# A nanobody against the loops and strands of a blue-light-activated histidine kinase

This site on a blue-light-activated histidine kinase posed a problem of mixed chemistry. Its valines, prolines and phenylalanines lay among asparagines, a histidine and charged side chains, mostly on loops and strands. A binder had to cover the nonpolar surface without burying polar groups that lacked a partner. Every structure here, and every gain, loss or tie, was a computational estimate rather than a measurement.

Target sequence: MINFQDYDNGVAKFNEALKINSNPVFSWDFYSDAFMQLKSRNVDTKKIKELALASKWVNVHWDIKNALSEEVIVVTDASLTIVFASQNIAKMNGYKSEEVVGKSPRMFQGAATCQETSNEIKKAIKNGVPFEKKVVNYKKNGDVYYCLIKGFPVFNKKGNLSHFIAFEQAA

Starting nanobody: EVQLVESGGGLVQPGGSLTLSCAASGFTFSSNPMAWYRQAPGKKRELVAFINTSGGTFYMDSVKGRFTISRDNAKNSVYLQMNSLRAEDTAVYYCAAILTELGEYSWGQGTLVTVSS

The predicted pose of the binder on its target:
């Protein structure tokens, strides 16, 4: 006995695959987005290296380009002012990089943010030690999300705390 | 010449303890943050513990409560006390110095810690 349900399901699955493959505008837009993401990672890597050179950082051991495939990078100066944010931040929280540079990381916090966690991060930064915390942050549209933040002190060649580099991921 | 020499590694049973030591020379020890890293076979080197010049510390989550980093500026030494050792702590452990005056990190050659029955 032929099962028409199995035949119809097979045809529907085939048609969805054909629909995806036969939409060249959609396929081109997908490849264009992937190319722009790779290009933005290269630009962001170059900007971080330029910041490192200009700020006379002690040589860092982080693989910046590889990190950007999975994480957002945010760099603050010692006063907690954002001096760099990788372009993929917009996908994580809706803010463009240029909207956050010059601002405080407090711009991402809100009523649901645990103040004890925020204070622990501030203490780690003041003490020049690494930290790893899951923080409740707010997207530009107001949505709440968990952000895993791994922060590391960056010292200059004079021995001073120069910056903090944070590797961030929506949890 | 900058030298970092680790010692204290070895074979230990699960639940055991070891103390790693790192003797430093060739730089101003008290002016530089120090760290312990580890690398298990086939894995990337990872930060285990960090100590700044003022005694502030950091530990990776999997070792908190079990490991303690300390420094003795009079002996130019940094230590890692490892308690309640587990099989997943098996790795080569590296002492690291953040040599701010030289603008680079410096690494020891490593000491092997094997946790196995």
């Amino acid at each position: 006995m032929i099962n028409f349900q199995d035949y119809d399901n097979g045809v529907a699955k085939f048609n969805e695959a054909l629909k995806i493959n036969s939409n060249p505008v959609f396929s081109w837009d997908f490849y264009s987005d992937a190319f722009m993401q790779l290009k933005s990672r290269n630009v962001d890597t170059k900007k971080i290296k330029e910041l490192a050179l200009a700020s006379k950082w002690v040589n860092v051991h982080w693989d910046i380009k590889n990190a950007l495939s999975e994480e957002v990078i945010v760099v603050t100066d010692a006063s907690l002012t954002i001096v760099f944010a990788s372009q993929n931040i917009a996908k994580m929280n809706g803010y463009k990089s240029e909207e956050v540079v010059g601002k405080s990381p407090r711009m991402f916090q809100g009523a649901a943010t645990c103040q004890e966690t925020s204070n622990e991060i501030k203490k780690a930064i003041k003490n020049g030690v690494p930290f790893e915390k899951k923080v409740v942050n707010y997207k530009k549209n107001g949505d709440v999300y968990y952000c895993l933040i791994k922060g590391f002190p960056v010292f200059n060649k004079k021995g001073n705390l120069s910056h903090f580099i944070a590797f961030e991921q929506a949890a | 010449e900058v030298q970092l020499v680790e010692s204290g590694g070895g074979l230990v049973q699960p639940g055991g303890s070891l103390t790693l030591s790192c003797a430093a020379s060739g730089f101003t020890f008290s002016s530089n943050p120090m760290a312990w890293y580890r690398q298990a076979p086939g894995k990337k080197r990872e930060l285990v513990a960090f100590i700044n010049t003022s005694g502030g510390t950091f530990y990776m989550d999997s070792v908190k409560g079990r490991f303690t980093i300390s420094r003795d500026n009079a002996k130019n030494s940094v230590y890692l006390q490892m308690n309640s050792l587990r099989a997943e702590d098996t790795a080569v452990y590296y002492c690291a110095a953040i040599l701010t005056e030289l603008g680079e990190y410096s690494w020891g050659q490593g000491t092997l810690v094997t946790v196995s029955s």

Numbering is sequential along each chain, with no antibody scheme. Each step was made on the current lead, the best design up to that point, and compared with it.

## CDR3 and CDR2 against the target's loops

In step 1, the variant with E104->R and Y105->E, both in CDR3, was predicted to bind about as well as the starting design. Position 104 only grazed the target with either charge. Y105 had rested against target V58 and H61, whereas the glutamate lay against N59 and H61 and hydrogen-bonded to the histidine. That bond may have offset the loss of a backbone hydrogen bond between binder G103 and target N59. Neither mutation was kept.

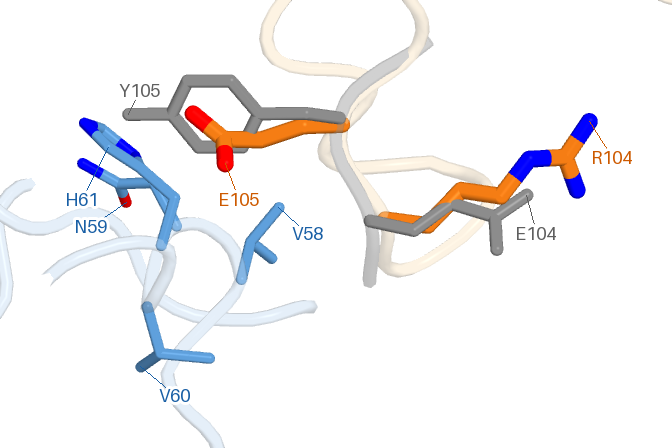
Y105->E and E104->R near target V58 to H61, with old side chains in gray, new ones in orange and target residues in blue. Dashes in these pictures mark polar contacts in a single prediction; some don't hold up in repeat predictions, and the text doesn't count them.

Step 2 put F58->T and Y105->W on the binder, and predicted binding fell far below the current lead. F58, in CDR2, had covered target P130 and F131, while Y105 had met V58 and H61. The variant could not be placed reliably. Threonine may have been too small or tryptophan too bulky, but the pairing left the cause open.

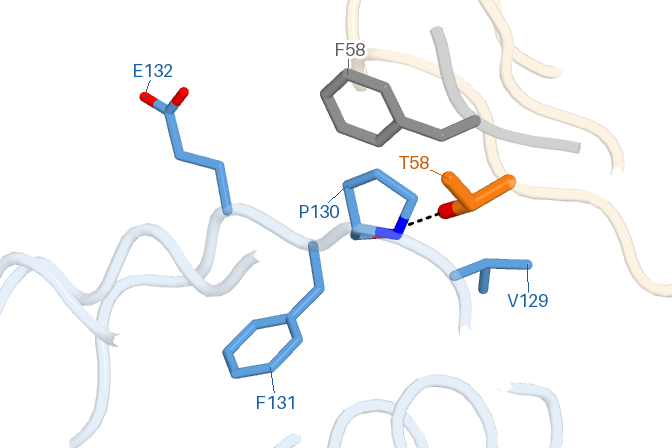
F58->T beside target V129, P130, F131 and E132.

Introduced in step 3, T57->L and I98->V were a neutral change for computed binding, and the lead stood. Position 57, in CDR2, only brushed target V129 either way. In CDR3, the shorter valine gave up most of isoleucine's contact with target F155, while framework W107 settled against target H61, perhaps in compensation.

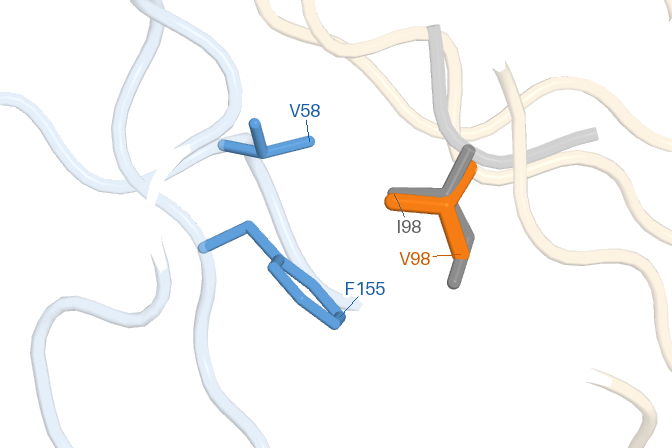
I98->V beside target V58 and F155.

## CDR2 around target N127

In step 4, the G56->S variant was predicted to bind better and became the current lead. This CDR2 glycine had scarcely reached target V129, but serine sat against N127. As the only mutation, it earned the credit, plausibly by adding contact surface and restraining a flexible backbone.

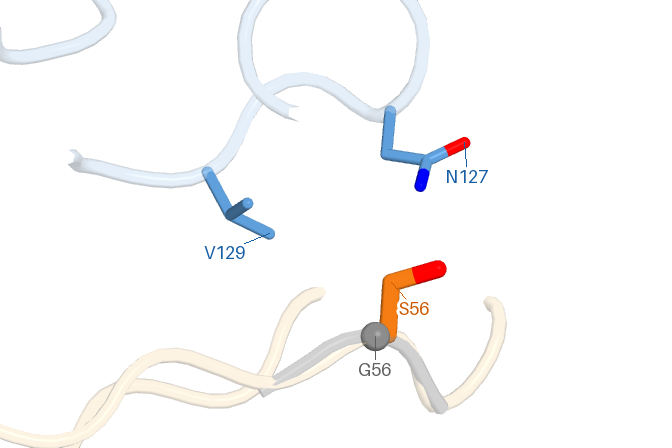
G56->S beside target N127 and V129.

Step 5 made N52->D in CDR2, and modelled binding dropped steeply. The asparagine had hydrogen-bonded to the backbone of target N127 and leaned on V129; with aspartate, no dependable complex emerged. The two side chains have nearly the same shape, but aspartate is charged and cannot donate a hydrogen bond. The likely reading was that this spot needed a neutral donor.

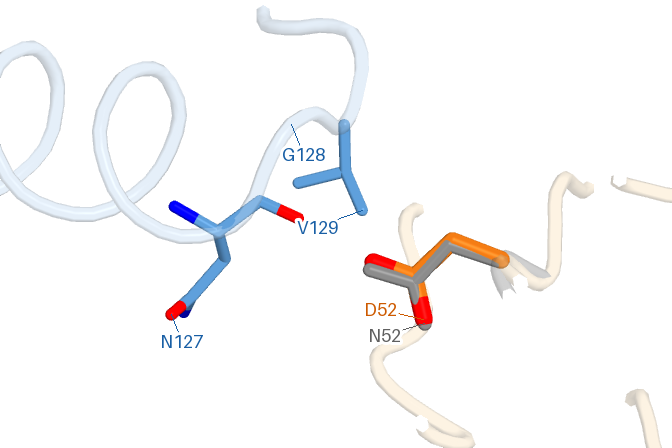
N52->D laid onto the earlier design's pose, with target N127, G128 and V129.

Together in step 6, N52->D and Y105->N were a severe setback for predicted binding, with no credible placement on the target. The pair removed both the amide that bonded to target N127 and the ring that covered V58 and H61. Since N52->D had done great harm alone, this said little about asparagine at 105.

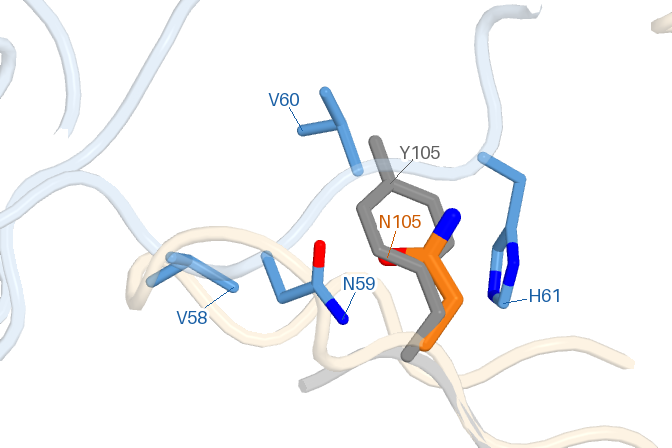
Y105->N laid onto the earlier design's pose, with target V58 to H61.

The step 7 variant, N52->Y with T100->L, was expected to bind far worse than the current lead, and its position on the target was uncertain. Tyrosine probably could not reproduce asparagine's short reach to the N127 backbone. T100, in CDR3, had touched target V58 and G159, but the effect of leucine there could not be separated out.

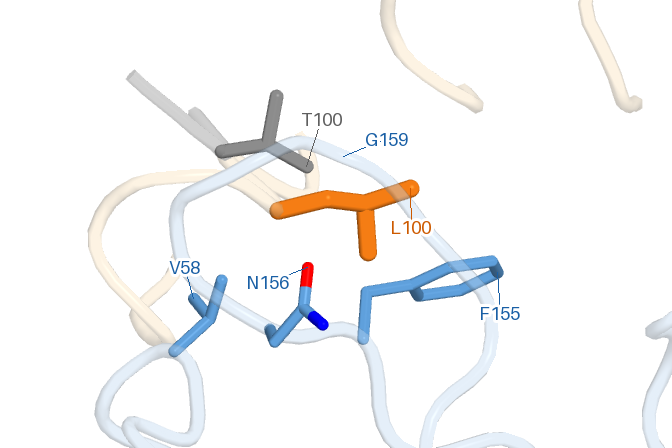
T100->L laid onto the earlier design's pose, with target V58, F155, N156 and G159.

## The nonpolar patches at target P130 and F155

Step 8 placed F50->H and L99->N on the binder, and computed binding went sharply down, leaving no trustworthy pose. F50, in CDR2, had lain on target V129 and P130, whereas L99, in CDR3, had only skimmed V58. Both mutations added polarity, and the closer contact made F50 the stronger suspect.

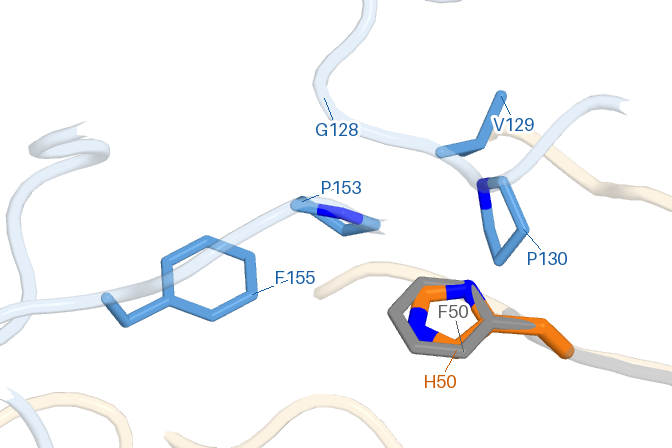
F50->H laid onto the earlier design's pose, with target G128, V129, P130, P153 and F155.

In step 9, F58->T with T100->V was a large predicted setback. The lead's F58 had spanned target P130, F131 and E132, and its T100 had met V58 and G159; the variant found no settled arrangement. Both designs carrying F58->T had now fared badly, which suggested that this stretch needed a broad ring, although that mutation was never made alone.

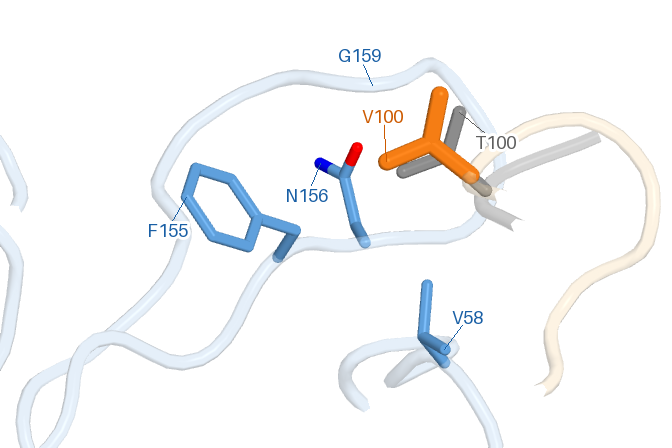
T100->V beside target V58, F155, N156 and G159.

The step 10 variant, T100->F with Y105->E, was predicted to bind better and became the current lead. Position 100 exchanged its contacts with target V58 and G159 for a backbone hydrogen bond to N59. E105 held no lasting contact where tyrosine had covered V58 and H61, and binder G103 lost its bond to N59.

Elsewhere, framework K44 formed a salt bridge with target D63, binder F50 reached target P153, and binder L99 met target F155. The gain seemed to come from this wider rearrangement. Phenylalanine was the likelier driver, since Y105->E had been part of a tie in step 1, but it was not tested alone.

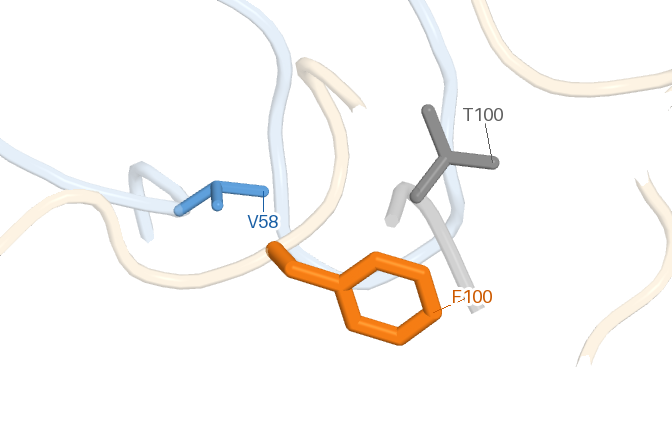
T100->F near target V58, with the old binder laid onto the new pose.

Step 11 brought P33->A and E104->L, and predicted binding fell far below the new lead, with no convincing complex. P33, in CDR1, had rested on target F155, while E104 had no stable partner. Losing proline's contact or rigidity may have mattered, though leucine could also have disturbed CDR3.

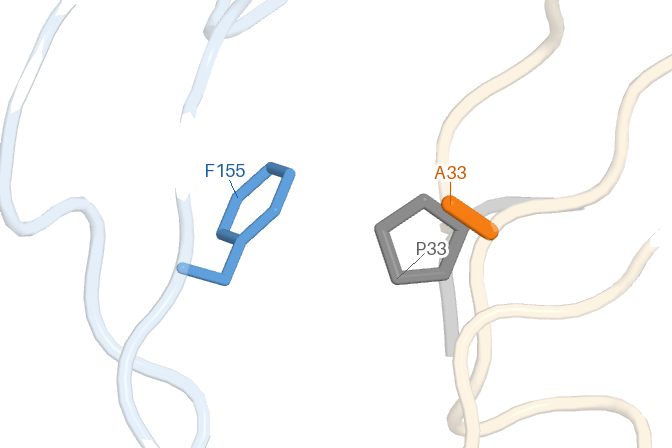
P33->A beside target F155.

## The V58 to H61 loop and its neighbours

Introduced in step 12, S54->K and E105->Y improved modelled binding, and both were carried forward. Position 54, in CDR2, made no persistent contact before or after, but the restored tyrosine again covered target V58 and H61. The pose shifted: binder Y37 closed on target H61, binder F58 on target E132, and binder I98 on target V58. The K44 salt bridge went, as did the contacts of P33 with target F155 and of F50 with target P153. The contacts pointed to tyrosine, without excluding an indirect contribution from lysine.

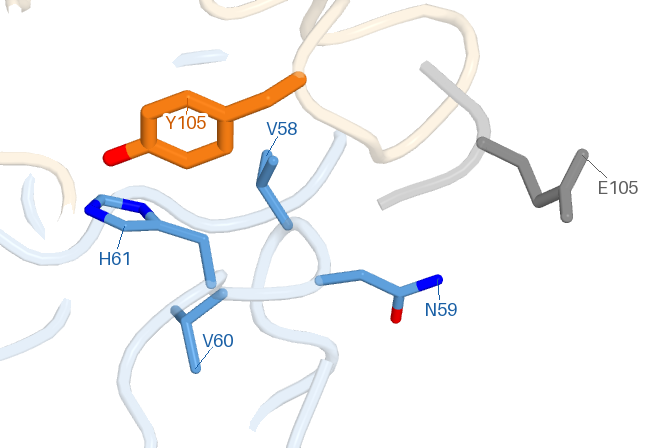
E105->Y near target V58 to H61, with the old binder laid onto the new pose.

The step 13 variant, F50->H with T57->N, was predicted to bind far worse. Histidine still lay on target V129 and P130, and position 57 still only grazed V129, but binder I98 lost hold of target V58 and F155. The unchanged local contacts did not explain the drop. Taken with step 8, it suggested that a polar ring was costly to bury against valine and proline.

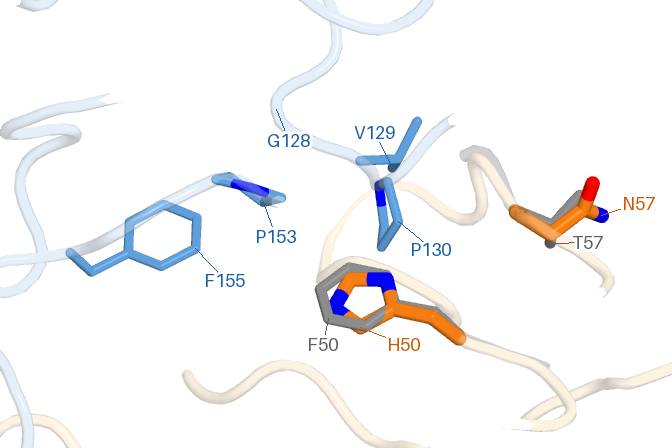
F50->H and T57->N with target G128, V129, P130, P153 and F155.

Step 14 put F100->V and Y105->L on the binder, and computed binding was far down against the current lead. F100 had by now come to lie on target F155 and G159, but valine reached only G159. Leucine likewise kept target H61 and lost V58. Binder P33 regained F155, yet I98 left V58, W107 left H61, and the G103 backbone bond to N59, present again in the lead, broke. Shrinking both rings apparently loosened much of CDR3.

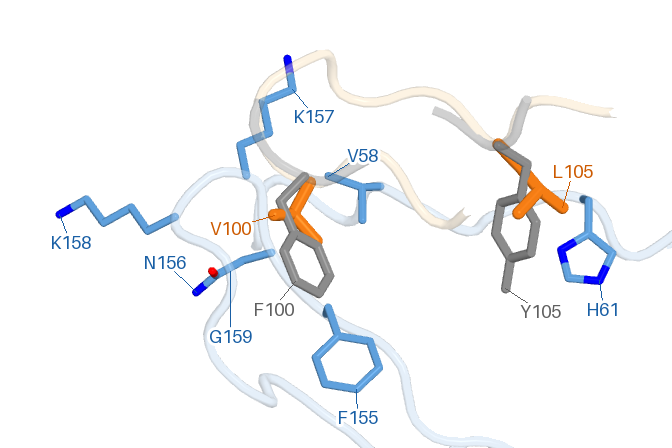
F100->V and Y105->L with target V58, H61 and F155 to G159.

In step 15, I98->R with F100->V was a major setback for predicted binding, and no reliable pose resulted. I98 had bridged target V58 and F155, with F100 alongside on F155 and G159. Arginine presumably brought charge into a nonpolar cluster just as valine withdrew surface from it, but their shares could not be told apart.

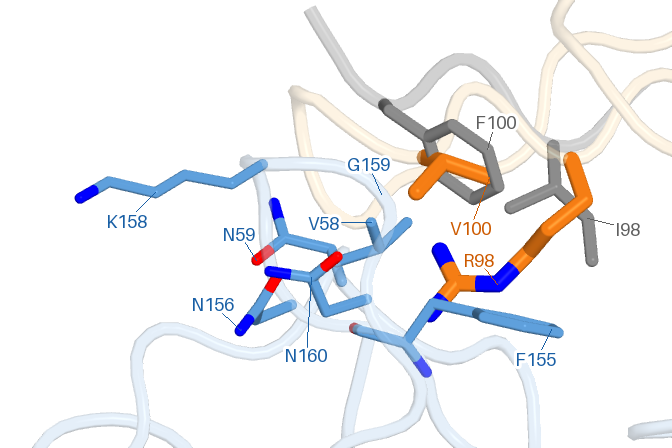
I98->R and F100->V laid onto the earlier design's pose, with target residues including V58, N59, F155 and G159.

## The whole interface

The best design was the one from step 12, predicted to bind far better than the start and modelled with a confident interface. Its net mutations were S54->K, G56->S and T100->F.

Final nanobody: EVQLVESGGGLVQPGGSLTLSCAASGFTFSSNPMAWYRQAPGKKRELVAFINTKGSTFYMDSVKGRFTISRDNAKNSVYLQMNSLRAEDTAVYYCAAILFELGEYSWGQGTLVTVSS

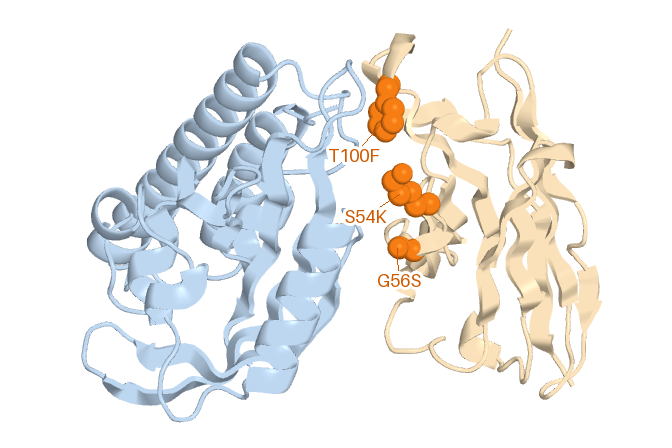
The final complex, with the target in pale blue, the binder in pale orange and the side chains that differ from the start as orange spheres.

The predictions favored nonpolar, largely aromatic cover across the site. Around target P130, binder F50 also covered V129, F58 extended over F131 and E132, and framework L47 reached F152. In CDR3, I98 and F100 shared target F155, while Y105 spanned target V58 and H61. Framework W107 and Y37 also met that histidine, Y37 with a hydrogen bond.

They also favored small, neutral polar side chains near target N127: asparagine at 52 to bond to its backbone, and serine at 56 to sit against it. These were the clearest preferences, since each rested on a single mutation. Binder G103 added a backbone bond to target N59. Positions 54, 57 and 104 made little contact, and the like-charge pairs of binder D61 with target E132 and binder K64 with target K133 went untested.

The predictions argued most directly against aspartate at 52. On the weaker evidence of paired mutations, they favored keeping phenylalanine at 50 and 58, an uncharged aliphatic side chain at 98, phenylalanine over valine at 100, and tyrosine at 105.